Engineer: The target is UPF0201 protein CSUB_C1074 from Caldiarchaeum subterraneum.

Target sequence: MNLSATVTAPVNFTEDEEKVAKALLNIFPKAVLIQKGDGKVVAHVEGTAGFEKLRMIIRSRRIRNTVRALLNKGLRDNTVTFYLNKQAASVGKVSFFEEGEVMALGPITVVVETDEPKKFIEWLTE

Starting binder: NEEIEEIEELIEILENSIRNLRRGLEKDDYSKEEKKKVRQLIRAIRRQIRHLERKLEKAKEAAN

The two are predicted to dock like this:
């Protein structure tokens, strides 16, 4: 499947830009940073290889069904969008924001583009 | 129990975020307007923590 993602996190004035970038890389270690500035960090993730760490964390926490449901709710056309807690990511942990939750310092926003979104969701939560 | 532990850990992470923001307020690093925004951020994180505390309570009740 063709698969890529844009991973974006805001950098609040209370935060260190390099620490926010590290939080992103803790979850997406193969991501390529493409922007640091203008109050945000942006990274590109390519292929399933770029999601392997996230997949293993989901499996180890036995949250696969919950994550599958959340990802399906974020599916629109060929795009899957989900949101991770930036503070959790800073210590290498994954916490998904659900619909309606407060995102006080802003989330890590993951926008996945794929020609096979249902296969991606199934693979990530397998 | 694993769900309970995960919620408790996330609450601790968020409480640490509040402590760090409060330390910033004690320094003269911020303008009056920036201090106001920091206090708003602290209040918003407290709302996140209250939400998690409700989830924690429900998780503990379900474990009984």
């Amino acid at each position: 499947m063709n698969l890529s993602a844009t991973v974006t996190a805001p950098v609040n004035f209370t935060e260190d830009e390099e620490k926010v970038a590290k939080a992103l890389l803790n979850i997406f270690p193969k991501a390529v940073l493409i922007q640091k500035g203008d109050g945000k960090v942006v990274a590109h993730v390519e292929g399933t290889a770029g999601f392997e760490k996230l997949r293993m964390i989901i499996r180890s926490r036995r949250i696969r069904n919950t994550v599958r449901a959340l990802l399906n709710k974020g599916l629109r056309d060929n795009t899957v969008t989900f949101y991770l807690n930036k503070q959790a990511a800073s210590v290498g942990k994954v916490s998904f924001f659900e619909e309606g939750e407060v995102m006080a310092l802003g989330p890590i926003t993951v926008v996945v583009e794929t020609d096979e979104p249902k296969k991606f969701i199934e693979w990530l939560t397998e | 129990n694993e769900e309970i532990e995960e919620i408790e850990e996330l609450i601790e992470i968020l409480e640490n975020s509040i402590r760090n923001l409060r330390r910033g307020l004690e320094k003269d690093d911020y303008s009056k307007e920036e201090k106001k925004k920091v206090r708003q951020l602290i209040r918003a994180i407290r709302r996140q923590i209250r939400h998690l505390e409700r989830k924690l309570e429900k998780a503990k009740e379900a474990a009984n």

Analyst: All structures and binding changes here are computed, and no measurement confirms them.

Engineer: Round one is I13Y/S17N/I45Y. In the binder's first helix, I13 packs against target Q87 and V91, and S17 grazes Q87. In its second, I45 meets target L105. Is predicted binding stronger or weaker?

Analyst: Far weaker, with no reliable pose. The tyrosines may crowd the interface, but the mutations can't be judged separately.

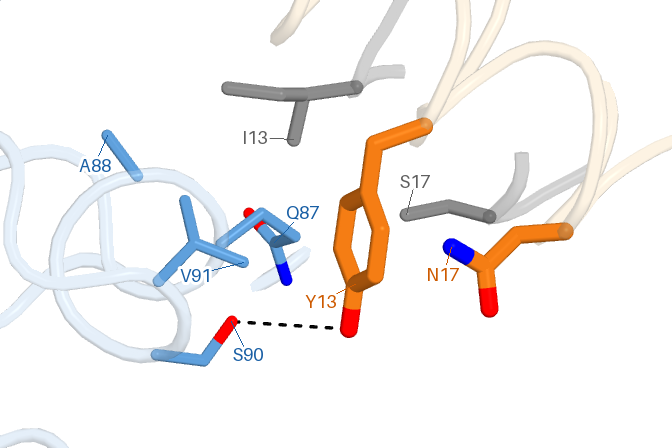
I13Y and S17N near target Q87, A88, S90 and V91, with old side chains gray, new ones orange and target residues blue. Dashes in these pictures mark polar contacts in a single prediction; some don't hold up in repeat predictions, and the text doesn't count them.

Engineer: Next is E34Q/H51R, in the second helix, where E34 touches target F13 and H51 touches E101. Would you expect a stronger or weaker binder?

Analyst: Stronger, so it becomes the current lead. Q34 stays against F13, while R51 adds a salt bridge to E101. Arginine's reach and dependable positive charge plausibly help, though Q34 may contribute.

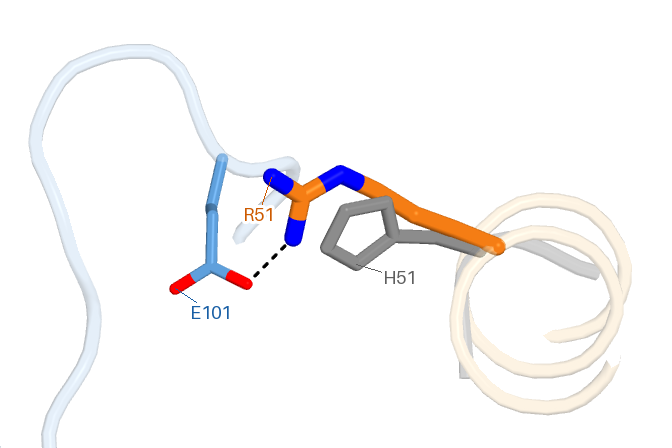
H51R beside target E101.

Engineer: Binder L10 now touches target S95, I13 meets Q87, A88 and V91, and L21 meets T14. What is the expected outcome of L10T/I13D/L21D?

Analyst: Greatly diminished binding, without a trustworthy pose. All three lose nonpolar surface, and burying aspartates is probably costly.

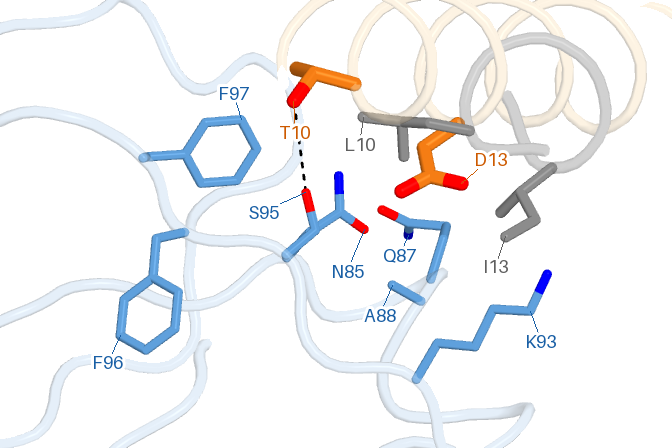
I13D and L10T near target Q87, A88 and S95.

Engineer: Binder L14 grazes target N85 and Q87, L41 packs against L105, and Q48 against V102, hydrogen-bonding to its backbone. How would L14A/L41I/Q48M change the modelled interaction?

Analyst: It would weaken it. A14 loses steady contact, I41 keeps L105, and M48 only brushes N85, F97 and V102. Binder I13 also loses A88. Looser packing may outweigh a new salt bridge from binder K55 to E101.

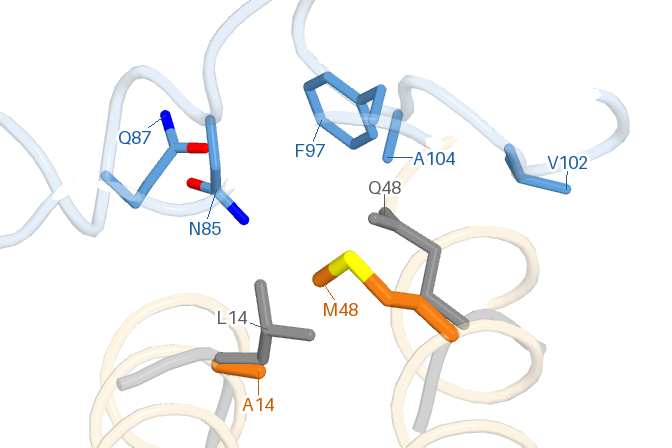
Q48M and L14A near target N85, Q87, F97 and V102.

Engineer: Take L10Y/I13M/Y30L. Binder L10 sits on target S95, I13 on Q87, A88 and V91, and the loop's Y30 on F13. Stronger or weaker in the prediction?

Analyst: Much weaker, with no dependable placement. The replacements are largely hydrophobic, so shape may matter as well as greasiness.

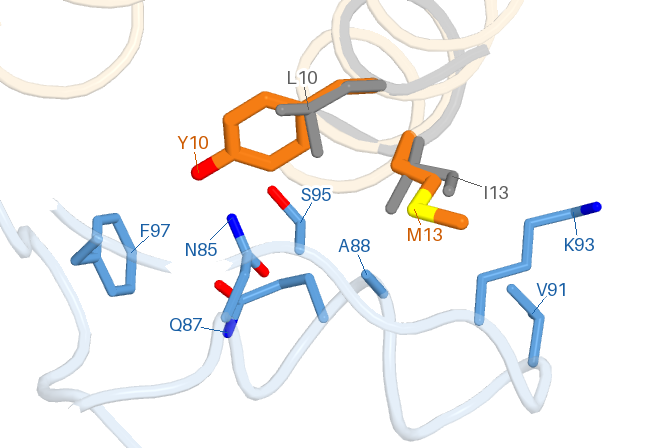
I13M and L10Y, laid onto the earlier design's pose, near target Q87, V91 and S95.

Engineer: With L21K/Q34L/Q48Y, binder L21 starts on target T14, Q34 on F13, and Q48 on V102 and its backbone. Would you call the predicted binder stronger or weaker?

Analyst: Far weaker, and its position is uncertain. Charge at 21 or bulk at 48 could interfere, but no contacts show which.

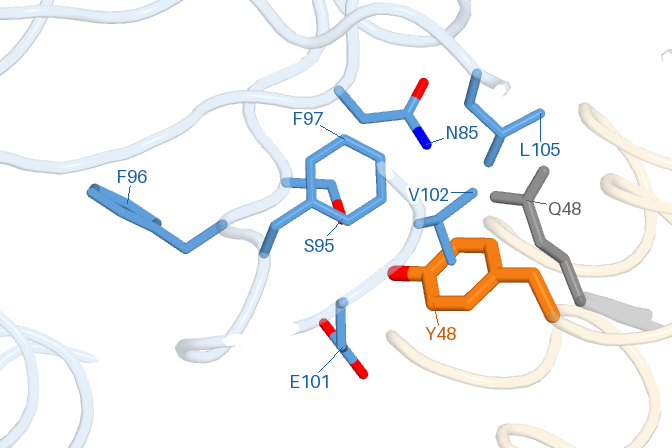
Q48Y near target F97, E101 and V102.

Engineer: Binder L41 packs against target L105. What outcome is expected for L41F alone?

Analyst: Probably improved binding, giving a new current lead. F41 keeps L105 and reaches N12 and T14, so the broader ring appears to span two target loops. Binder L14 picks up Q87, while L10 loses S95.

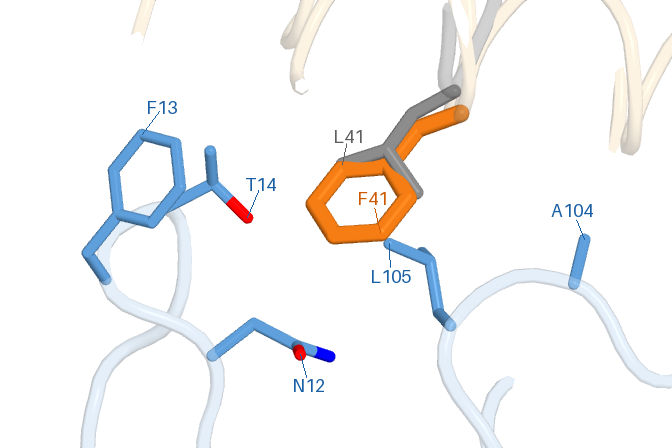
L41F among target N12, F13, T14 and L105.

Engineer: Binder V38 rests on target F13. How would V38T change the computed interaction?

Analyst: It likely wouldn't, so the current lead stays. T38 only skims F13 and T14, suggesting valine's packing here adds little.

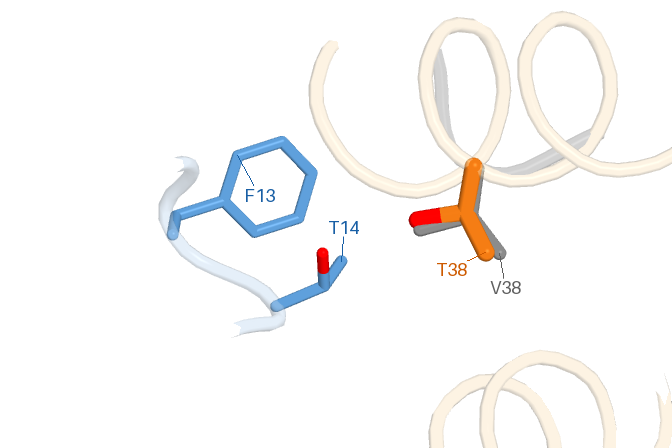
V38T beside target F13 and T14.

Engineer: E2, near the binder's N-terminus, just grazes target S60. Is E2A predicted stronger or weaker?

Analyst: Neither; about equal, and it isn't kept. A2 has no lasting contact, so this position looks peripheral.

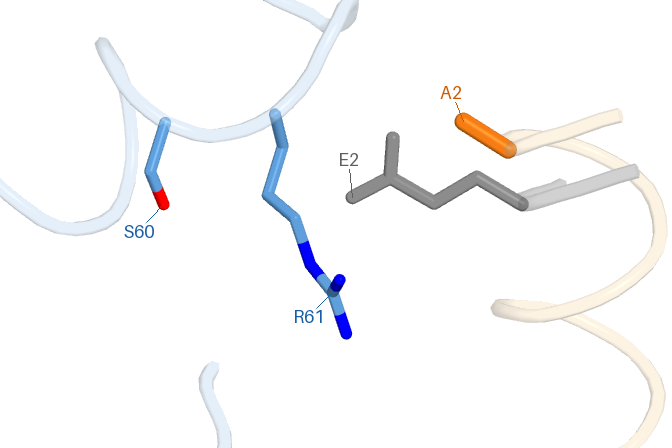
E2A near target S60 and R61.

Engineer: Binder E6 and E9 form salt bridges with target R61 and K93 respectively, and K55 brushes E98. Would E6D/E9M/K55H give a stronger or weaker modelled binder?

Analyst: Weaker. D6 keeps its bridge, but M9 only grazes K93 and H55 has no steady partner. Losing the charge pair with K93 is a plausible cause, though not isolated.

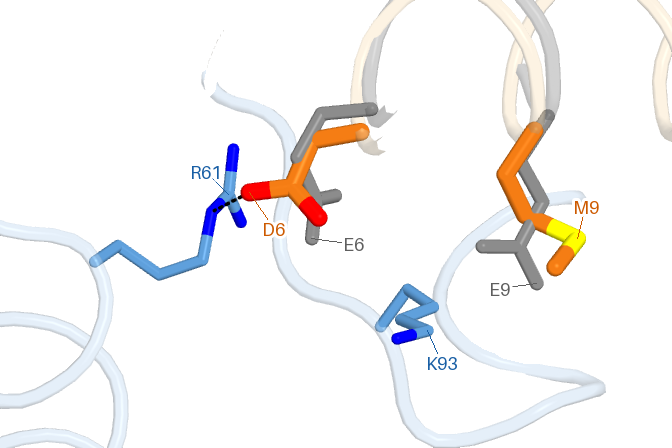
E6D and E9M beside target R61 and K93.

Engineer: Binder L21 meets target T14, and F41 spans N12, T14 and L105. What is expected from L21Q/F41T?

Analyst: Probably diminished binding. Q21 hydrogen-bonds to T14, and binder Q48 to the A104 backbone, but T41 retains only L105. The new bonds apparently don't repay the lost nonpolar surface.

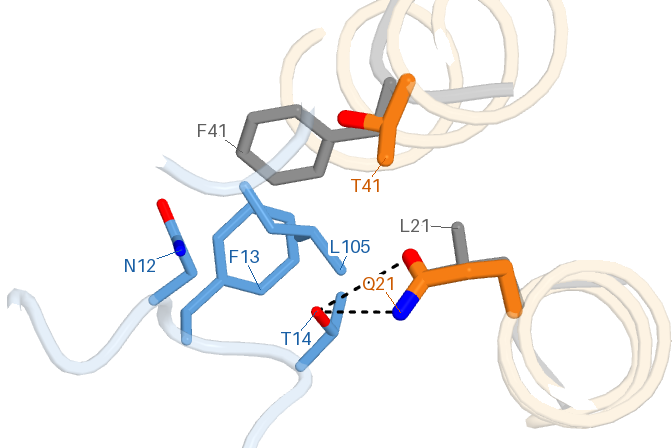
F41T and L21Q near target N12, T14 and L105.

Engineer: Binder E6 pairs with target R61, I13 touches Q87 and V91, and Q34 touches F13. How would E6W/I13Y/Q34Y change the predicted interaction?

Analyst: It would weaken it severely, leaving no credible pose. Removing an acid and adding three rings may upset both charge pairing and fit.

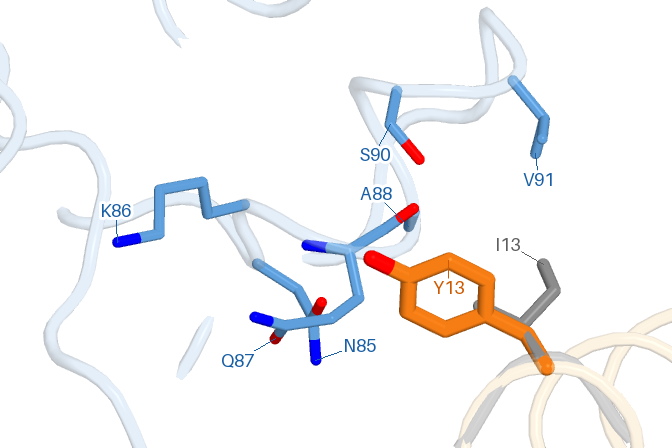
I13Y, laid onto the earlier design's pose, near target Q87, A88 and V91.

Engineer: I13V/L21S alters the binder's contacts with target Q87 and V91 at 13, and with T14 at 21. Stronger or weaker, as modelled?

Analyst: Far weaker, again without a settled pose. Both side chains shrink, perhaps leaving the first helix poorly anchored.

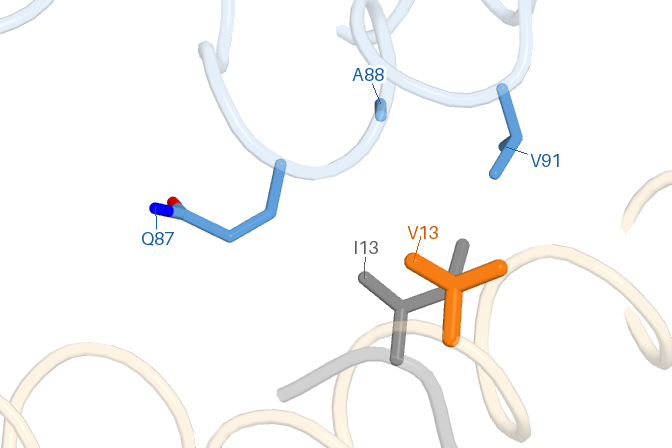
I13V beside target Q87, A88 and V91.

Engineer: Now D28K/V38T/Q48M. The binder's loop residue D28 has no steady contact, V38 meets target F13, and Q48 meets V102 and A104. Do you expect a stronger or weaker binder?

Analyst: Stronger, and all three enter the current lead. K28 still has no partner, T38 skims F13 and T14, and M48 adds F97 to V102 and A104. Flexible, nonpolar methionine suits that patch and is the likeliest contributor, since V38T alone changed little. Still, K28 is unseparated, and M48 packed poorly alongside L14A/L41I.

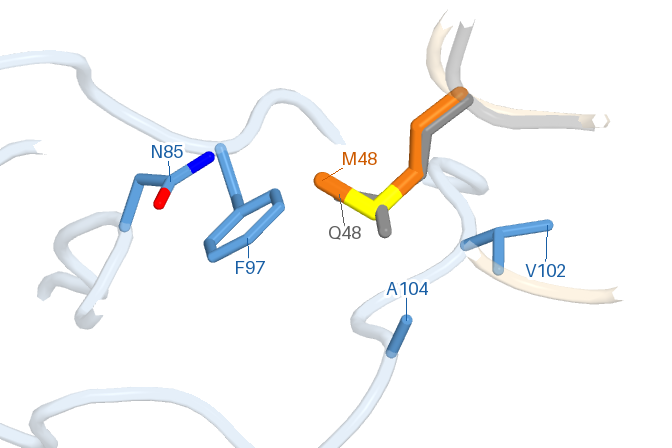
Q48M near target F97, V102 and A104.

Engineer: Binder Q34 touches target F13, and M48 covers F97, V102 and A104. What is the expected outcome of Q34M/M48Y?

Analyst: Probably diminished binding, although binder K55 gains a bridge to E101. M34 keeps F13, while Y48 keeps F97 but trades V102 and A104 for E101 and M103. The rigid ring may fit less well, consistent with the earlier Y48 variant.

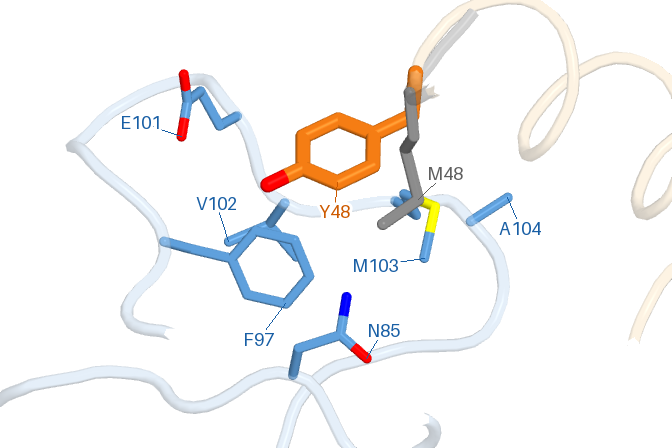
M48Y near target F97, E101, V102, M103 and A104.

Engineer: Binder E9 pairs with target K93, and I45 now rests on A104. How would E9D/I45F change the modelled interaction?

Analyst: It would strengthen it, so both are kept. D9 preserves the bridge, F45 covers Q87, A104 and L105, and binder F41 gains F13. Broader packing is a plausible reason, though D9 may help. The earlier tyrosine at 45 carried a hydroxyl and came with other mutations, so it needn't conflict.

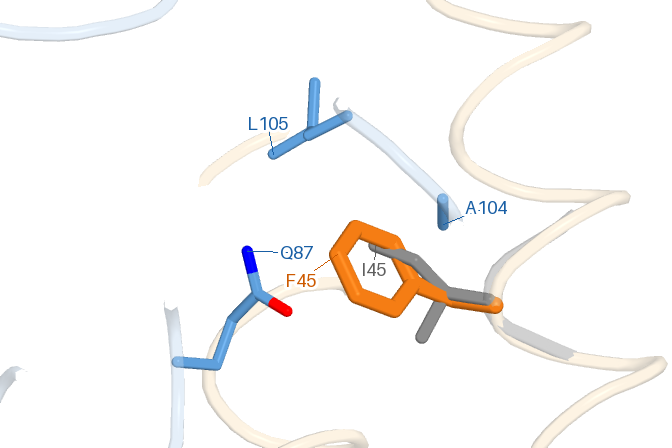
I45F among target Q87, A104 and L105.

Engineer: Which design is best overall?

Analyst: That one, carrying E9D/D28K/E34Q/V38T/L41F/I45F/Q48M/H51R. It is predicted to bind far better than the start, with a confidently modelled interface.

Final binder: NEEIEEIEDLIEILENSIRNLRRGLEKKDYSKEQKKKTRQFIRAFRRMIRRLERKLEKAKEAAN

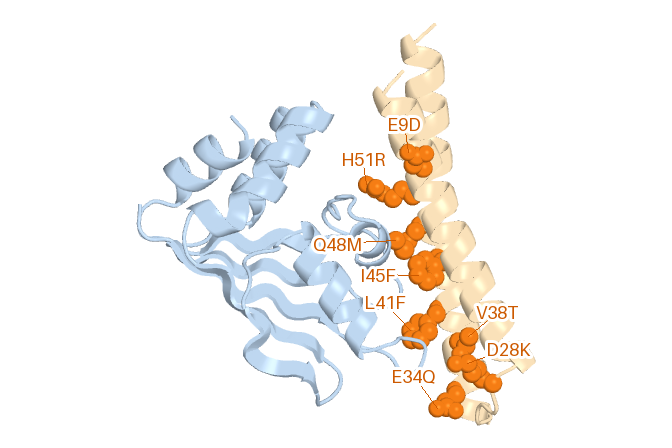
The final complex, with the target pale blue, the binder pale orange and side chains changed from the start as orange spheres.

Engineer: What does this target want from a binder?

Analyst: The predictions favor a nonpolar center on the binder's second helix: F41 across target N12, F13, T14 and L105, F45 against Q87, A104 and L105, and flexible M48 over F97, V102 and A104. Only F41's benefit is shown by a single mutation.

Around that center, they favor complementary charges: binder acids at 6 and 9 facing target R61 and K93, and bases at 51 and 55 facing E101 and E98. Binder positions 2 and 38 look tolerant.

They also favor keeping binder I13 against target Q87, A88 and V91, and L21 against T14. Every variant replacing either fares worse, though always with other mutations present. Avoid those swaps, a small polar residue at 41, tyrosine at 48 and loss of the acid at 9.